Variants of a minibinder against cysteine dioxygenase

Target, cysteine dioxygenase from Actinomycetes: MTVDVPLRPATRTSTRTSTRTSTRTAARADVAVAPAATTSPVPLGADELAALVRSLADRPDVWRPLVQFTEGERWWTRLDAPDGVDVWLLSWLPAQGTEPHDHGDSTAAFTIVAGTLTEVRPDADGRLVPQDFTTGRTQTVATGQIHDVLNVGTEPAVSIHAYSPPLNRMTYYRSTPDGLVPSRTVETTEPEE

Starting binder: MIAYYIERITIYLPDGGYYKFIFFIRIDKDNPKELYVLAYINKFDKNGKFLSQKKERFIEYLN

All structures and binding outcomes here are computed predictions, not measurements.

1. In the starting design, our first reference, loop residue Ile2 rests against the target's Arg127, and Gly48, in another loop, grazes the target's Glu71. Does a variant with I2M and G48Q match, exceed or fall short of the reference's binding? Prediction: It falls short. No reliable binding pose emerges, and the effects of the two changes cannot be separated.

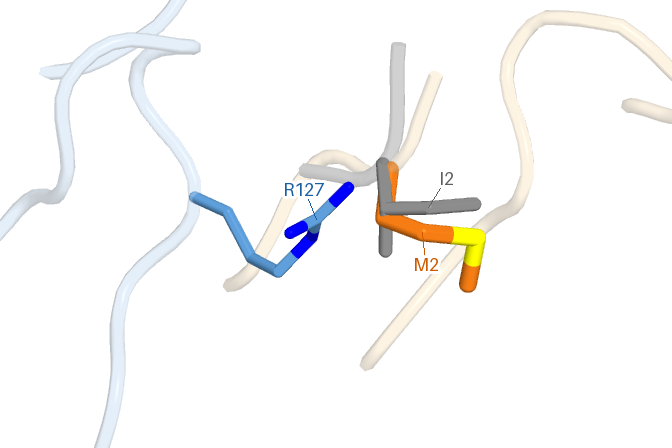
I2M overlaid on the reference pose near target Arg127, with the old side chain gray, the new one orange and target residues blue. Each close-up shows one of several predicted models, with close polar atoms joined by dashes; the text counts only contacts that most of the models share.

2. F50D replaces a binder loop phenylalanine that lies against the target's Pro94 and Thr154. Would this variant improve on the reference? Prediction: No, it is a setback. The binder's placement becomes uncertain, perhaps because a small, charged aspartate cannot cover the surface that the ring did.

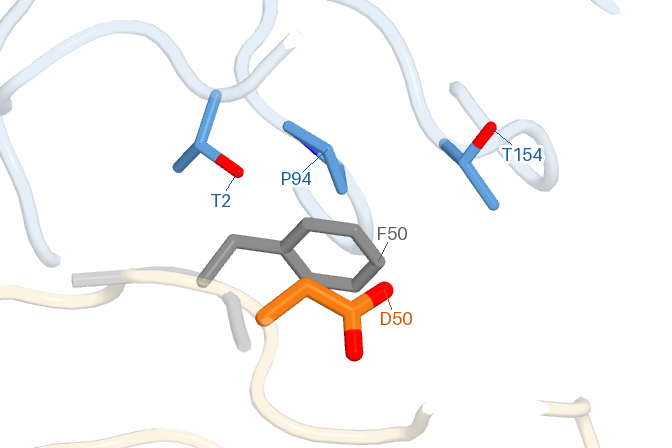
F50D overlaid on the reference pose, with target Thr2, Pro94 and Thr154.

3. G48H puts a ring on the binder's loop at Gly48, which only brushes the target's Glu71. Is it true that binding would be unaffected? Prediction: No, binding would drop. The complex cannot be modelled with confidence. The loop may need glycine's flexibility or small size.

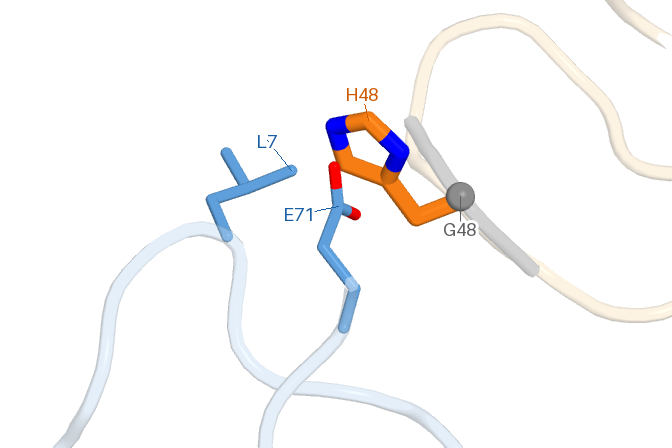
G48H overlaid on the reference pose, with target Leu7 and Glu71.

4. Gln53, on the binder's fourth strand, hydrogen-bonds to the backbone of target Val152 and Gly153 and leans on Thr154. Does Q53R make the binder less effective? Prediction: Yes, less effective. There is no dependable pose to inspect, but arginine may be too long to reproduce the amide's hydrogen bonds.

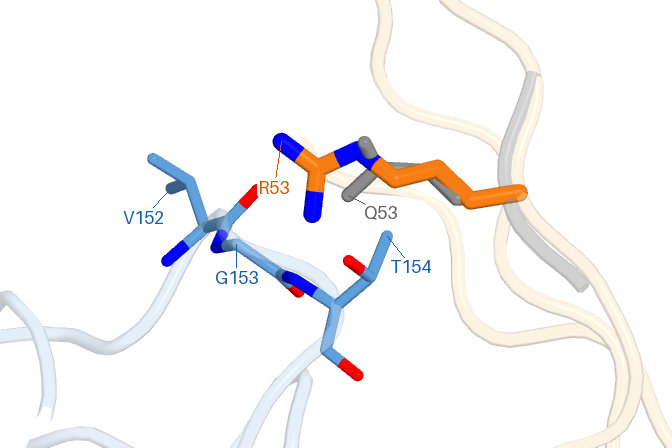
Q53R overlaid on the reference pose, with target Val152, Gly153 and Thr154.

5. F24Y adds a hydroxyl to Phe24, which reaches from the binder's second strand to the target's Val120 and Val152. Does the variant bind as well as the reference, better or worse? Prediction: Far worse. Its position on the target is unresolved. Burying a polar group among these nonpolar side chains is probably costly.

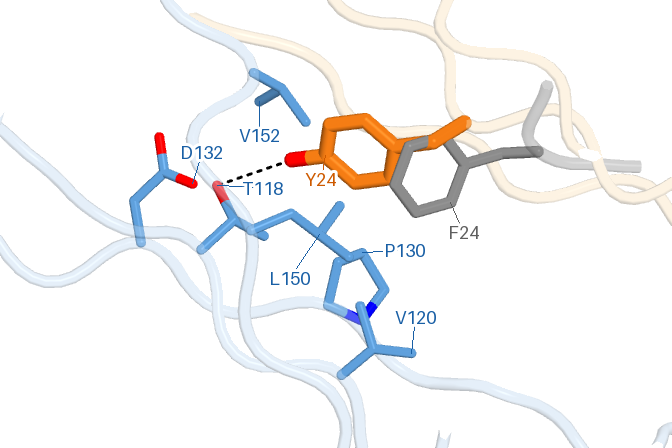
F24Y among target residues including Val120, Pro130, Leu150 and Val152.

6. F24M replaces the same valine-facing ring, while N47L replaces a binder loop asparagine that skims the target's Glu71. Would the pair give us a better binder? Prediction: No, a worse one. No convincing pose is found. Flexible methionine may be a poor substitute for a flat ring, though N47L could also be responsible.

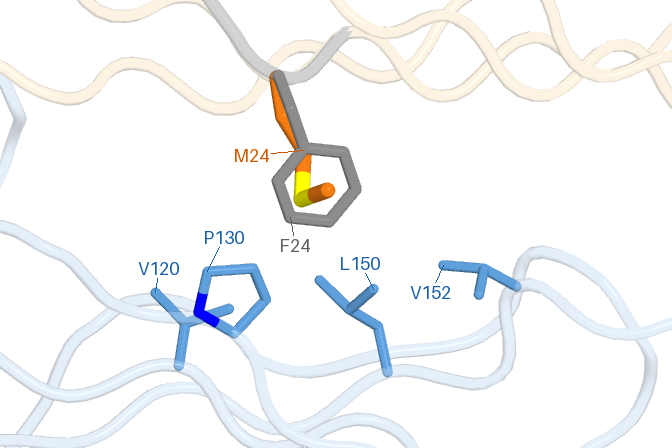
F24M with target Val120, Pro130, Leu150 and Val152.

7. Lys20, on the binder's second strand, sits against the target's Ala95. Would K20Y leave binding as it is? Prediction: No, binding would weaken. The new contacts cannot be established, but tyrosine's ring may be too bulky beside this target loop.

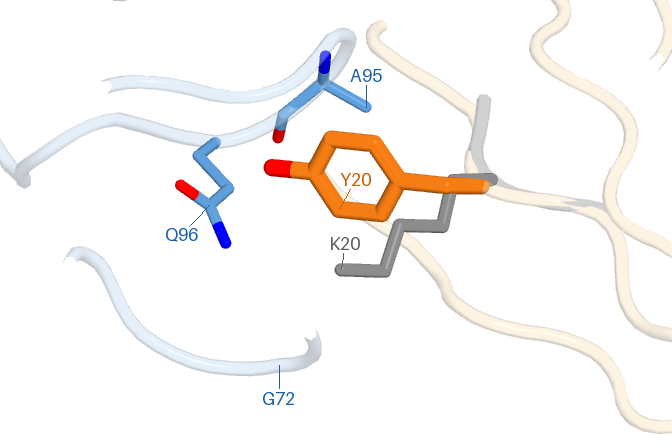
K20Y overlaid on the reference pose, with target Gly72, Ala95 and Gln96.

8. Met1, at the binder's N-terminus, contacts the target's Asp125. Does M1K render the binder less effective? Prediction: No, it is about equally effective. Lys1 only grazes Asp125 and forms no salt bridge despite the opposite charges. The starting design remains the reference.

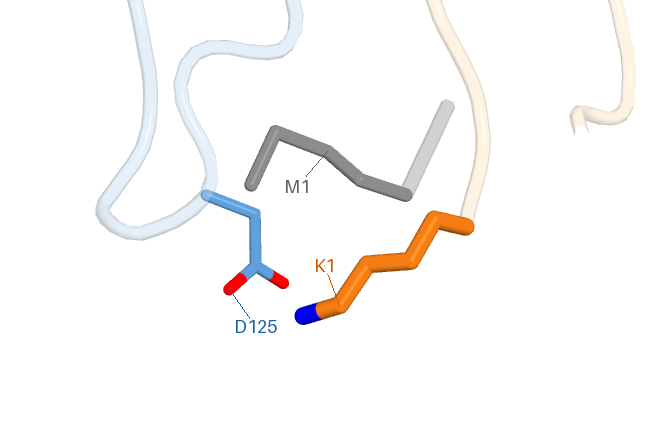
M1K beside target Asp125.

9. K20I puts a branched, nonpolar side chain where the binder's Lys20 meets the target's Ala95. Does the variant retain, exceed or fall short of the reference's binding? Prediction: It exceeds it and becomes the reference. Ile20 keeps the Ala95 contact, and the pose shifts. The binder's Arg8 gives up its salt bridge to target Asp148 and settles against Gly97, hydrogen-bonding to its backbone. Compact isoleucine probably suits alanine's methyl group better than charged lysine or bulky tyrosine does.

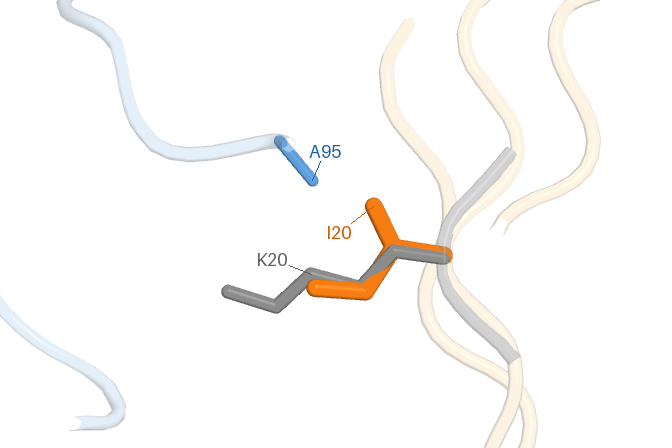
K20I beside target Ala95, with the previous binder overlaid on the new pose.

10. T10I alters a first-strand binder threonine in light contact with target Ala10 and Thr11, and G48D alters the loop glycine near target Glu71. Would adopting both be an improvement? Prediction: No, a large setback. The binder has no trustworthy placement. Aspartate could repel Glu71, but all three replacements of Gly48 occur in poorer variants, so losing glycine may itself matter. The contribution of T10I is unknown.

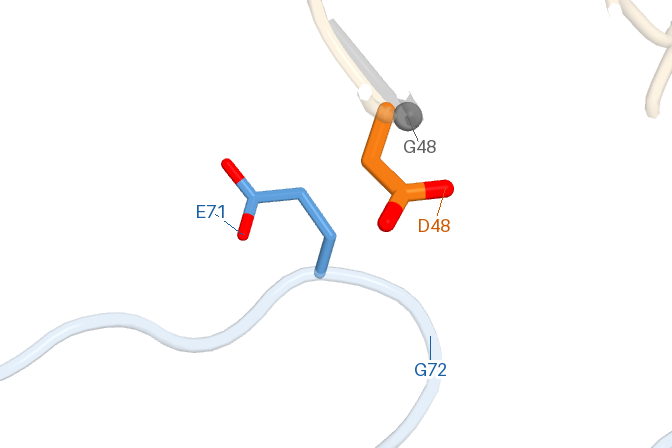
G48D overlaid on the reference pose, with target Glu71 and Gly72.

11. In the current reference, the binder's Phe24 rests on the target's Val152. Is it true that F24I would make no difference? Prediction: No, binding would drop sharply. The pose becomes unreliable. Together with the tyrosine and methionine variants, this suggests that the site prefers a side chain that is both flat and nonpolar.

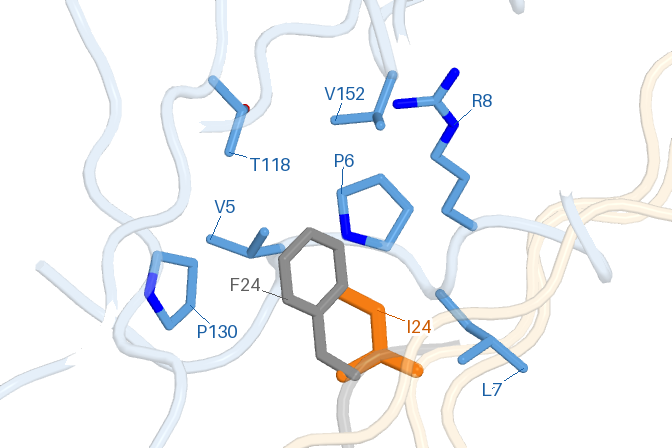
F24I among target residues including Thr118, Pro130 and Val152.

12. The binder's first-strand Tyr5 lies along target Ser175 and Thr176, and its loop residue Phe50 covers target Pro94 and Thr154. Do Y5E and F50Y together make it less effective? Prediction: Yes, far less effective. No clear binding arrangement emerges. Losing the ring at position 5, adding a hydroxyl at position 50, or both may disturb packing.

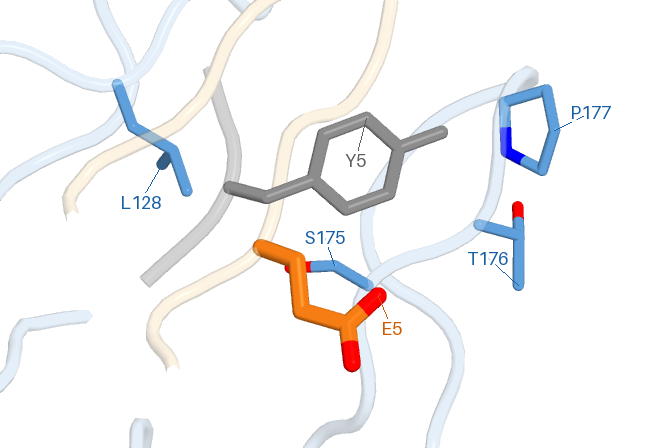
Y5E with target Leu128, Ser175, Thr176 and Pro177.

13. On the binder's first strand, Ile6 touches target Val120. The binder's Arg8 lies against target Gly97 and hydrogen-bonds to its backbone, close to the like charge of target Arg12. Does a variant with I6P and R8E match, beat or trail the reference? Prediction: It trails far behind. Its pose is uncertain. Proline may distort the strand, and glutamate cannot donate arginine's hydrogen bond. Either could outweigh any relief of charge repulsion.

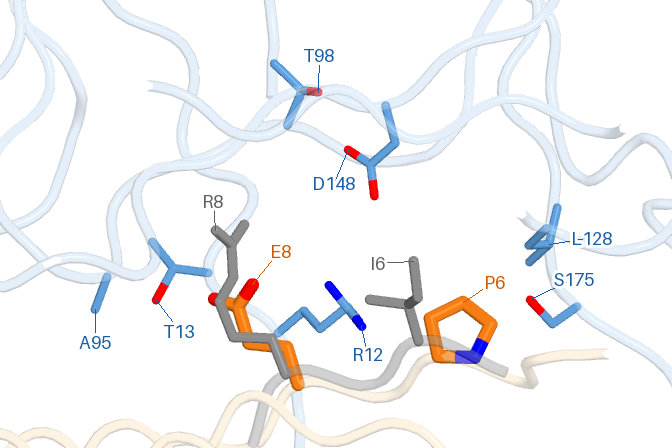
I6P and R8E overlaid on the reference pose, with target residues including Arg12, Leu128 and Asp148.

14. The binder's terminal Met1 now has no consistent target contact, while its first-strand Tyr4 rests on target Arg127 and Leu128. Would a variant with M1F and Y4D improve on the reference? Prediction: Yes, greatly, and both changes are carried forward. Phe1 only brushes target Leu128 and Pro130, and Asp4 only brushes Arg127, Leu128 and Ser175. The pose shifts, bringing the binder's Ile2 against target Val129. This repositioning may matter more than those light contacts, and neither change can be credited alone.

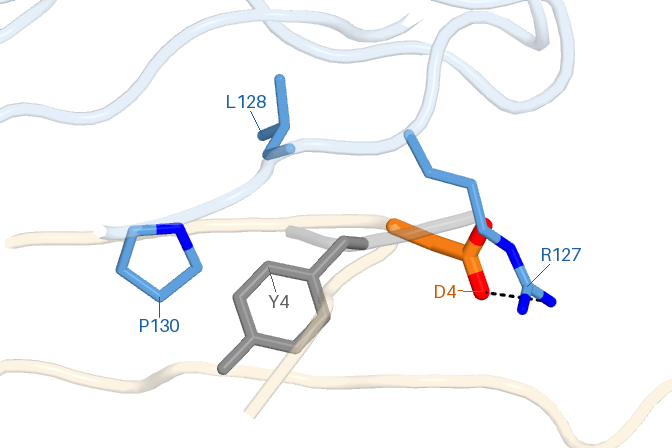
Y4D with target Arg127, Leu128 and Pro130.

15. The binder's Arg8 now hydrogen-bonds to the backbone of target Ala95 and Gly97 and lies against Gly97. Would R8E alone leave binding unaffected? Prediction: No, binding would fall steeply. The variant cannot be placed reliably. Backbone carbonyls probably call for a hydrogen-bond donor here, which glutamate's side chain lacks.

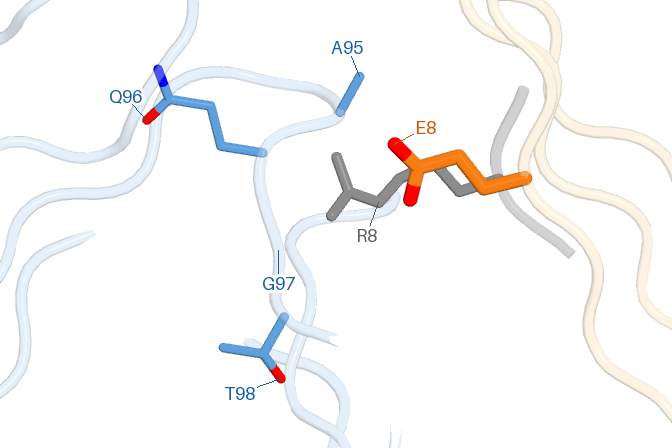
R8E overlaid on the reference pose, with target Ala95, Gln96, Gly97 and Thr98.

16. Ile11, on the binder's first strand, makes no lasting contact with the target. Does I11E render the binder less effective? Prediction: No, more effective, and the change is kept. Glu11 has no steady target partner either, but the pose shifts. The binder's Ile6 gains a backbone hydrogen bond to target Ser175, and its Ile27 meets target Pro177. Its Arg8 loses the bond to Gly97, and its Phe24 leaves Val152. The effect seems indirect, as contacts at position 11 do not explain it.

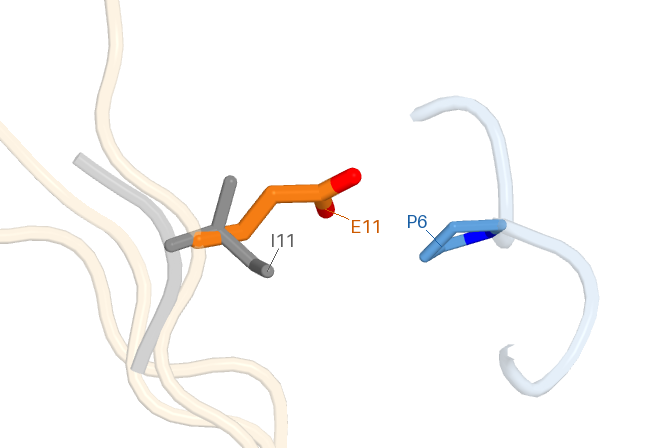
I11E and target Pro6, with the previous binder overlaid on the new pose.

The best design carries M1F, Y4D, I11E and K20I, and is predicted to bind far better than the starting one.

Final binder: FIADYIERITEYLPDGGYYIFIFFIRIDKDNPKELYVLAYINKFDKNGKFLSQKKERFIEYLN

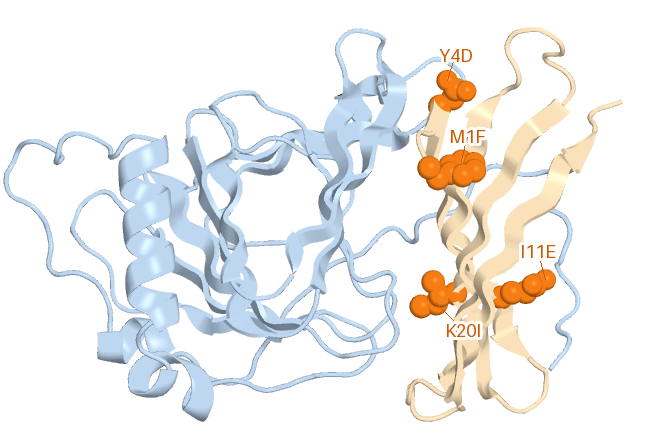
The final complex, with the target pale blue, the binder pale orange and the side chains changed by M1F, Y4D, I11E and K20I as orange spheres.

What does this target want from a binder? The predictions favor well-fitted nonpolar side chains: a compact isoleucine at binder position 20 against target Ala95, and phenylalanines at 24, against Pro130, and at 50, against Pro94 and Thr154. They also favor side chains that hydrogen-bond to the target's backbone, as the binder's Arg8 does at Ala95 and its Gln53 at Val152. In the final model, the binder's Ile2, Tyr5 and Ile6 extend the packing over target Val120, Arg127 to Val129, and Ser175 to Pro177, although none is tested alone. Glu11 and the pairing of Phe1 with Asp4 are favored despite little direct contact, possibly through their effect on the pose.

The predictions argue against an acidic residue at binder position 8 or 50, tyrosine at 20, arginine at 53, and replacing Gly48. They also argue against giving up Phe24, even for a residue as similar as tyrosine or as hydrophobic as isoleucine.